Biochemist: The target is a Streptomyces protein containing a putative carbohydrate-binding module of glycosyl hydrolase family 98.

Target sequence: MLVEAGLERVSDGLHTEPELTRGRSYKLAVACAGKGKITLSIALKDPIRRTMECDGVPLRQRLTASAAKVRIDTEGMPGSTGMVAWRLDKADK

Starting minibinder: NIEFFAGFSGYNEMPEDIKKKLEESVNFLKELMEENKGDKEAQEKISELAELIKKNIKKKYEKRLKQ

Co-folded model of the target and the binder:
């Protein structure tokens, strides 16, 4: 079940703070297409930080909300260009 | 699916791992398009994303052919 989705330029980045249910699991899919790399940050109690190439292939990350609001951000590394897109869904378990 | 990327030279001969990555990207694009039905501005952005993805996957295939 969809919680949130969007598209941004790599240079602007993904910057969102969805309202989640504490203790529930979610699935995040992020894709970057173009040139370069981005860093993905998820501000959980145990933070998740991933580097991914802008190669058009989605990264799928499961997360459990540690709070009612969770920051999700991407930042393009120097010289990176293109688009970043994401989809956040409830995980039924 | 296949028709969406029918313009790829050598699609049917792509290595299985590259075909799998392409399928993952196509499925992601379909999910985005479905959620944005009736939103022309969003659909245009998704089309731009799709073109970038095509270029990315084509480059992976061309790199594989180098060796």
């Amino acid at each position: 079940m969809l919680v949130e989705a969007g598209l941004e330029r790599v240079s602007d980045g993904l910057h969102t703070e969805p309202e989640l249910t504490r203790g529930r699991s979610y699935k995040l899919a992020v894709a970057c297409a173009g040139k370069g790399k981005i860093t993905l940050s998820i501000a959980l109690k145990d933070p998740i930080r991933r580097t991914m190439e802008c190669d058009g292939v989605p990264l799928r990350q499961r997360l459990t909300a540690s709070a009612a609001k969770v920051r999700i951000d991407t930042e393009g590394m120097p010289g990176s260009t293109g688009m970043v897109a994401w989809r956040l869904d409830k995980a039924d378990k | 699916n296949i028709e969406f990327f029918a313009g790829f030279s050598g699609y049917n001969e792509m290595p299985e791992d590259i075909k799998k990555k392409l399928e993952e990207s196509v499925n992601f694009l379909k999910e985005l398009m479905e959620e944005n039905k009736g939103d022309k501005e969003a659909q245009e952005k998704i089309s731009e994303l799709a073109e970038l993805i095509k270029k990315n996957i084509k480059k992976k295939y061309e790199k594989r052919l180098k060796q």

Structural biologist: Every structure and binding outcome we discuss is computed rather than measured.

Biochemist: In the binder's second helix, Ser25 hydrogen-bonds to the backbone of target Gly56. What does S25A do?

Structural biologist: It scores below the starting design. Alanine only grazes target Gly56 and Pro58, and losing the hydroxyl's hydrogen bond probably explains the drop.

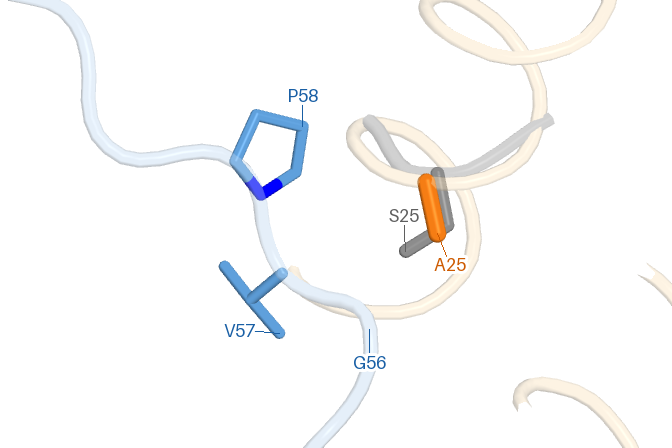
S25A near target Gly56, Val57 and Pro58, with the old side chain gray, the new one orange and target residues blue. Throughout, dashed lines are the polar contacts of just the one model drawn; a bond that most other predictions lack is treated as absent in the text.

Biochemist: Binder Glu48, in the third helix, forms a salt bridge with target Arg9 and touches Met83. What about E48K?

Structural biologist: The predicted effect is strongly negative. Lysine makes no lasting target contact, and its positive charge is presumably unwelcome beside arginine.

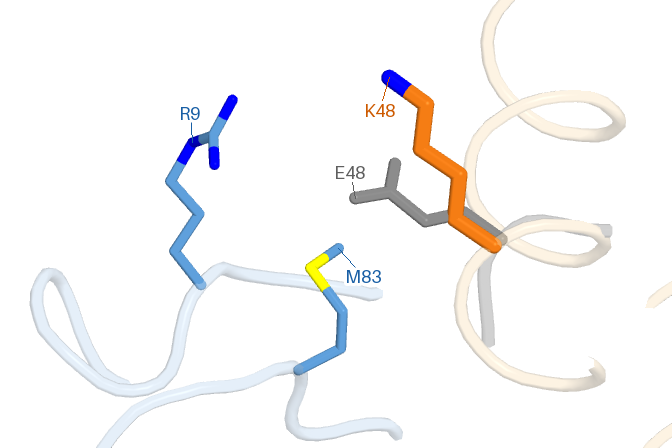
E48K with target Arg9 and Met83.

Biochemist: Binder Glu24, in the second helix, rests against target Pro58. How does E24L fare?

Structural biologist: It is a far poorer predicted binder. The model cannot place it reliably on the target, so I can only suspect that the acidic group matters here.

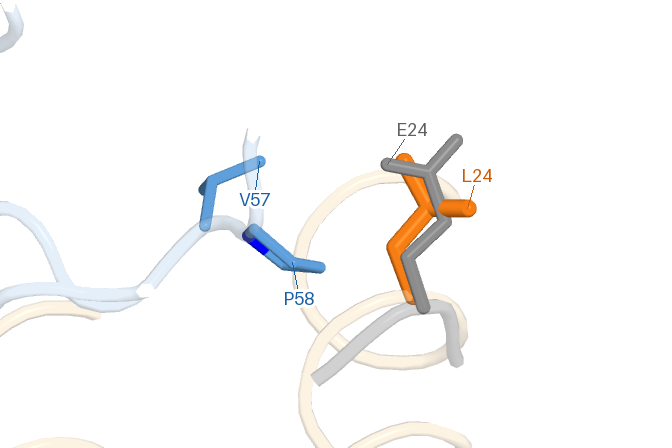
E24L beside target Val57 and Pro58.

Biochemist: E48D shortens the binder's glutamate that reaches target Arg9 and Met83, keeping the charge. What happens?

Structural biologist: This candidate scores far below the starting design. Aspartate holds neither contact. Taken with the lysine result, that suggests the position needs both negative charge and reach.

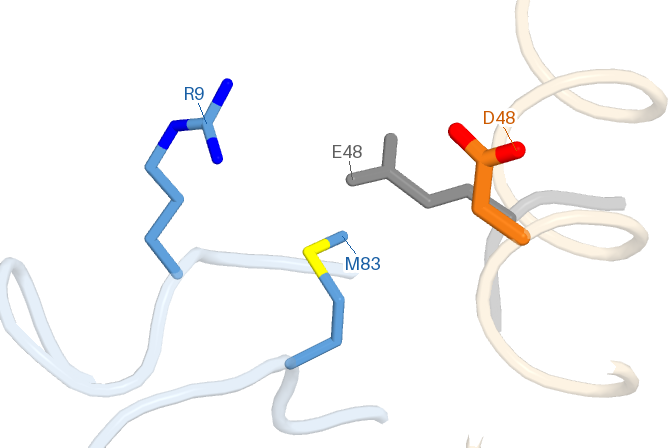
E48D with target Arg9 and Met83.

Biochemist: Binder Glu35, in the second helix, touches target Leu2 and forms a salt bridge with Arg87. And with E35K?

Structural biologist: Binding is much less likely, by the model, and no dependable arrangement emerges. Repulsion between lysine and Arg87 is a plausible cause.

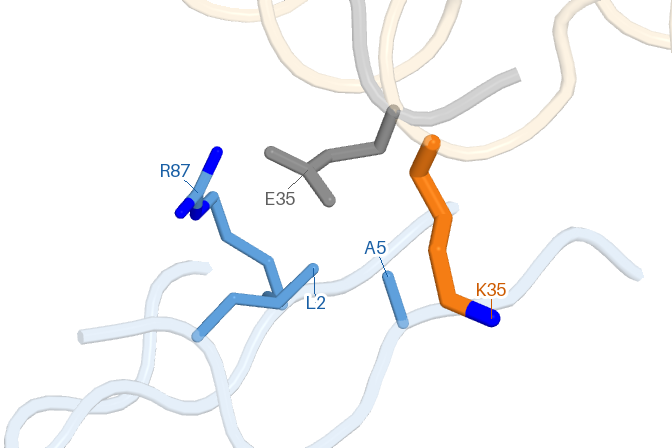
E35K near target Leu2, Ala5 and Arg87.

Biochemist: In the binder's third helix, Asn56 hydrogen-bonds to the backbones of target Gly34 and Gly56 and touches Asp55. What does N56K give?

Structural biologist: A design predicted to bind far worse, with its placement uncertain. A short amide can both donate and accept hydrogen bonds among these loops, which a long lysine probably cannot imitate.

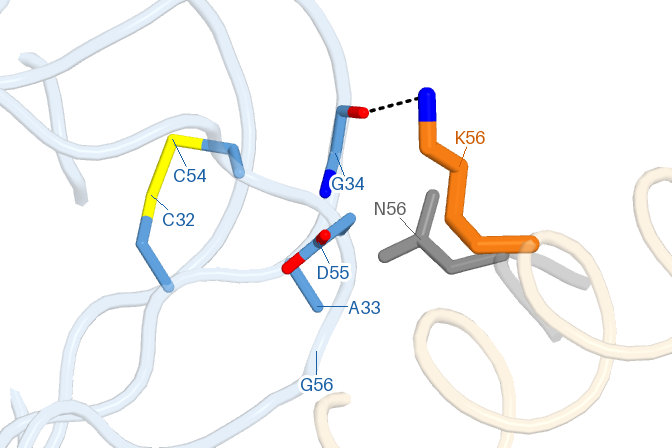
N56K among target residues including Gly34, Asp55 and Gly56.

Biochemist: N56R replaces that same loop-binding asparagine with arginine. How does it compare?

Structural biologist: It too scores far below the starting design and lacks a trustworthy pose. Both long, positive side chains fare badly despite the nearby target Asp55, so a compact fit seems to matter more than opposite charge.

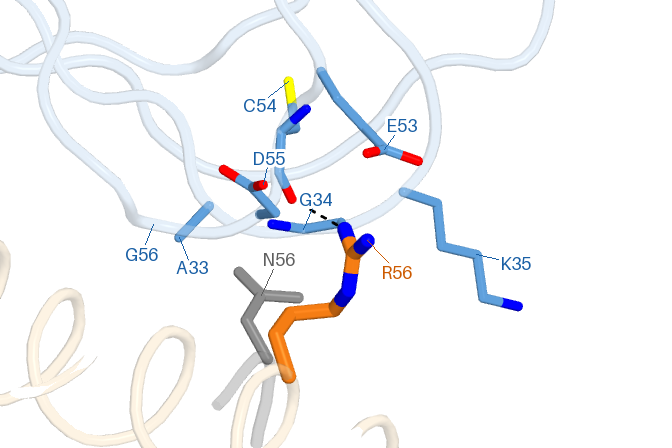
N56R among target residues including Gly34, Asp55 and Gly56.

Biochemist: Binder Asn36, in the second helix, has no consistent contact with the target. What is the effect of N36F?

Structural biologist: The predicted effect is positive, making this the best design so far. Phenylalanine lies against target Ala5, Gly6 and Leu7, and probably helps by covering that largely nonpolar stretch of strand. The gain comes even though binder Glu35 loses its salt bridge and Asn56 its hydrogen bond to target Gly56.

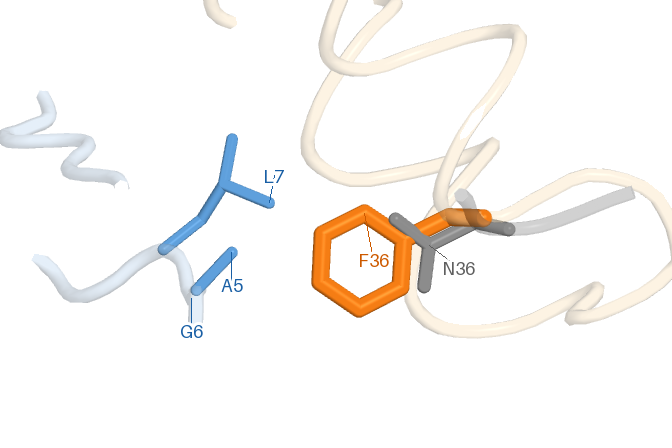
N36F with target Ala5, Gly6 and Leu7.

Biochemist: We carry N36F forward, then. Binder Phe28, also in the second helix, contacts target Ala29, Ala31, Pro58, Ala85, Trp86 and Arg87. What about F28R?

Structural biologist: It is much less likely to bind, by the model, which finds no convincing complex. Arginine would bring a charge into a mostly hydrophobic patch bordered by the target's own arginines.

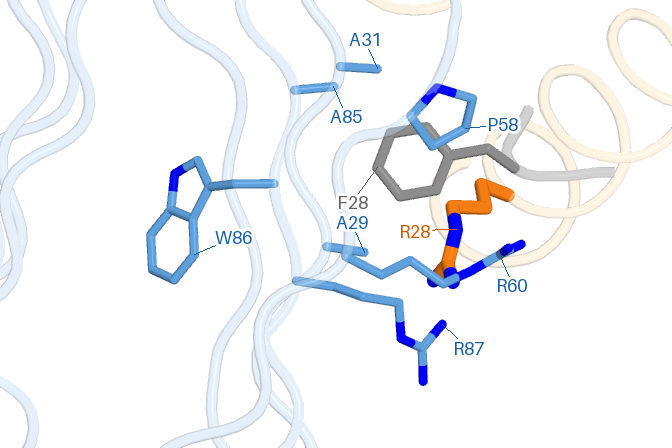
F28R with target residues including Ala31, Pro58, Ala85 and Arg87.

Biochemist: S25N swaps the binder's serine, bonded to the target Gly56 backbone, for another polar residue. What follows?

Structural biologist: It scores far below the best design so far. Asparagine keeps that hydrogen bond, but binder Glu24 loses touch with target Pro58, and binder Ile53 with Gly56. The larger side chain may crowd its neighbors away, so the bond alone seems insufficient.

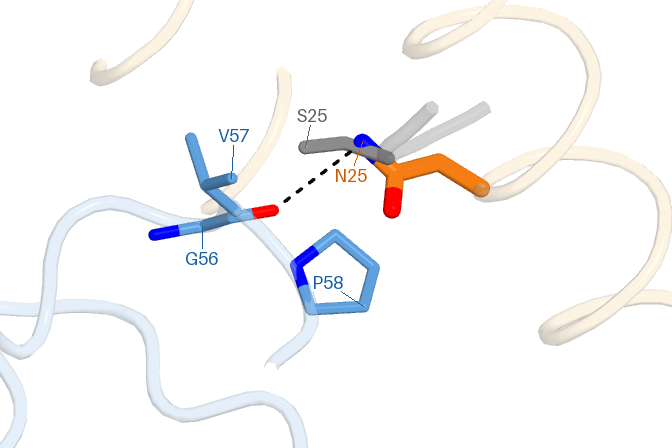
S25N beside target Gly56, Val57 and Pro58.

Biochemist: F28I puts a branched hydrophobic residue where the binder's ring covers the patch around target Ala31 and Ala85. How does that go?

Structural biologist: The candidate is a much poorer predicted binder. Isoleucine retains only target Pro58 and Arg87, giving up the alanines and Trp86. Apparently it lacks the ring's length and flat surface.

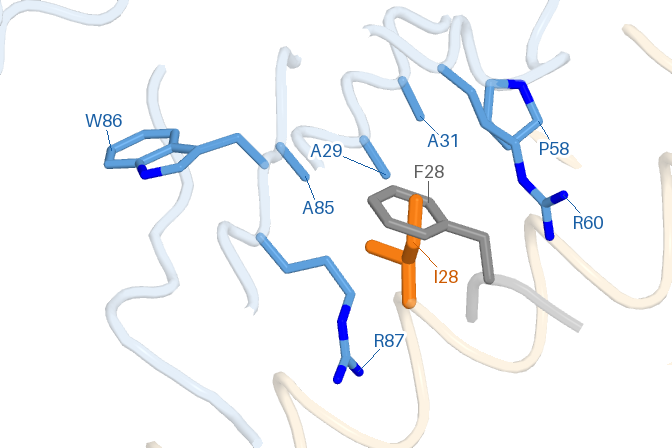
F28I with target residues including Ala29, Ala31, Pro58 and Ala85.

Biochemist: And F28Y, which adds a hydroxyl to the ring on that same patch?

Structural biologist: The predicted effect is large and negative. Tyrosine keeps most of the packing and hydrogen-bonds to the backbones of target Ala29, Ala85 and Trp86, while binder Glu31 loses its salt bridge with target Arg87. The contacts don't readily explain so large a drop, though burying a hydroxyl may cost more than its bonds return.

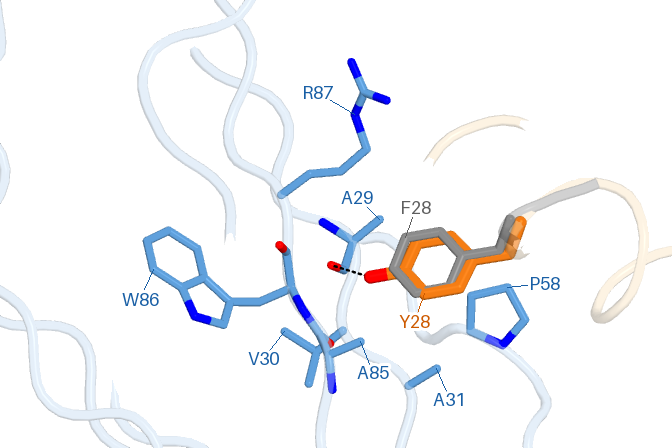
F28Y with target residues including Ala29, Ala85, Trp86 and Arg87.

Biochemist: Binder Phe36 now covers target Ala5, Gly6 and Leu7. What does F36L do?

Structural biologist: It scores about level with the best design so far, so phenylalanine stays. Leucine only brushes those residues, while binder Lys45 gains a salt bridge with target Glu8. A nonpolar side chain may be enough here, without a ring.

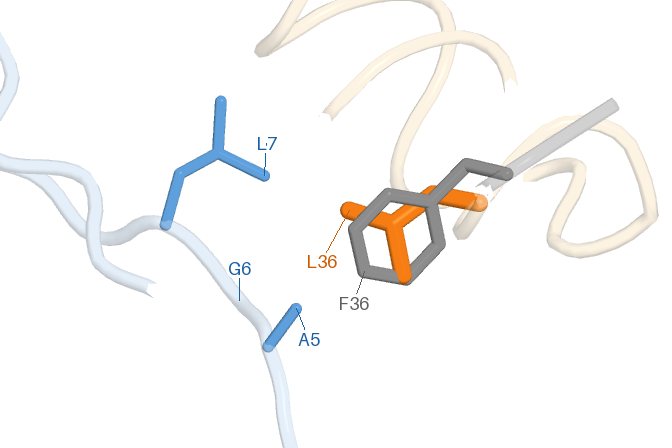
F36L with target Ala5, Gly6 and Leu7.

Biochemist: E24D shortens the binder's acidic residue resting on target Pro58. What is the result?

Structural biologist: Predicted binding is essentially unchanged, and we keep glutamate. Aspartate still touches Pro58 and adds a salt bridge with target Arg60. Since either acid serves and leucine does not, charge seems more important here than length.

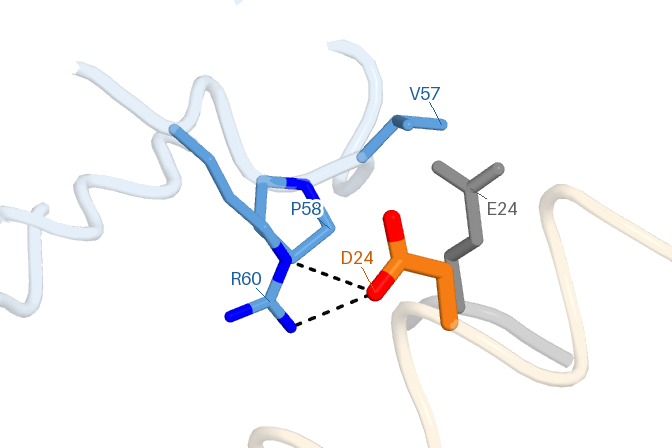
E24D with target Val57, Pro58 and Arg60.

Biochemist: Binder Leu49, in the third helix, touches target Leu7 in the current design. How about L49Y?

Structural biologist: The predicted effect is neutral, so leucine remains. Tyrosine keeps Leu7 and also reaches target Ala33, Met83 and Ala85. Losses elsewhere may offset that, including the hydrogen bond from binder Asn56 to target Gly34.

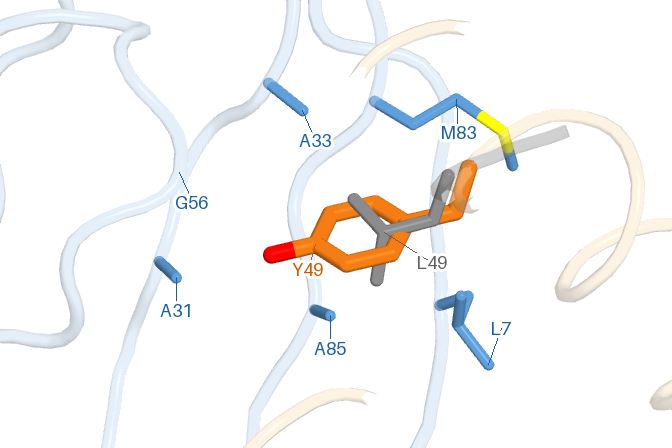
L49Y with target residues including Leu7, Ala33, Met83 and Ala85.

Biochemist: Binder Lys21, in the second helix, leans on target Val57. What happens with K21Q?

Structural biologist: This candidate is predicted to bind better and becomes the best design so far. Glutamine keeps the Val57 contact, binder Asn56 regains its hydrogen bond to target Gly56, and binder Phe28 loses contact with target Arg87. The local contact doesn't explain the gain, but removing a positive charge near an arginine-bearing surface might help.

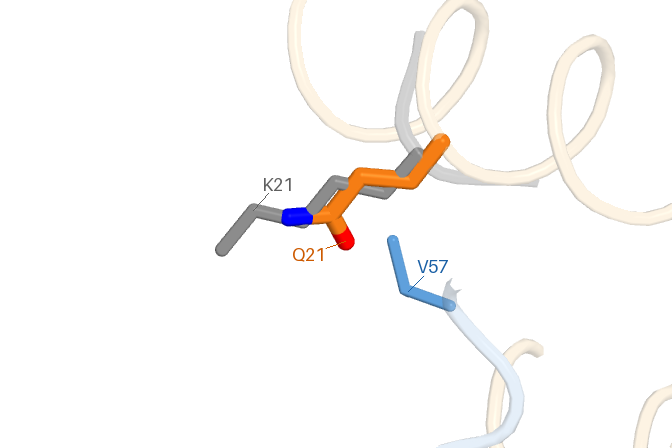
K21Q beside target Val57.

Biochemist: Which design comes out on top overall?

Structural biologist: The one carrying K21Q/N36F. It is predicted to bind far better than the starting design, and the model is confident in its interface.

Final sequence: NIEFFAGFSGYNEMPEDIKKQLEESVNFLKELMEEFKGDKEAQEKISELAELIKKNIKKKYEKRLKQ

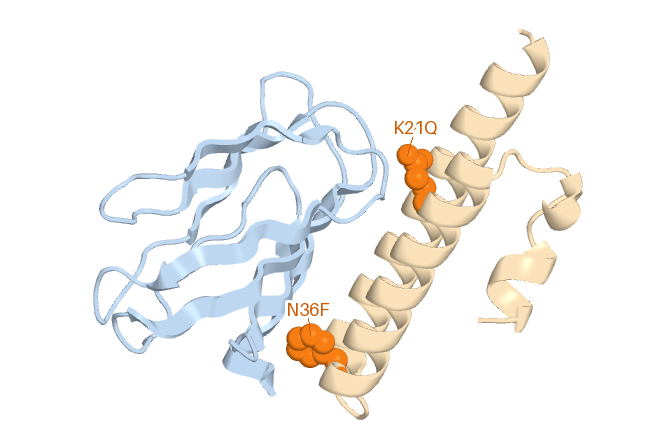
The whole final complex, with the target pale blue, the binder pale orange and the side chains changed by K21Q/N36F as orange spheres.

Biochemist: So what does this target want from a binder?

Structural biologist: The predictions favor a pair of helices laying nonpolar side chains across the target's strands. Binder position 28 prefers phenylalanine, on the patch around target Ala31 and Ala85, over arginine, isoleucine or even tyrosine. Position 36 suits phenylalanine or leucine near target Leu7, and position 49 accepts leucine or tyrosine.

Facing the target's arginines, the predictions favor acids: full-length glutamate at binder position 48 for Arg9, either acid at 24 near Arg60, and glutamate over lysine at 35 near Arg87. Against the target's loops, they favor compact polar residues that bond to backbone, namely binder Ser25 and Asn56, along with glutamine over lysine at 21.

They argue against positive charge at binder positions 28, 35, 48 and 56, and against enlarging Ser25 or Asn56. Extra hydrogen bonds or contacts do not by themselves make a better predicted binder.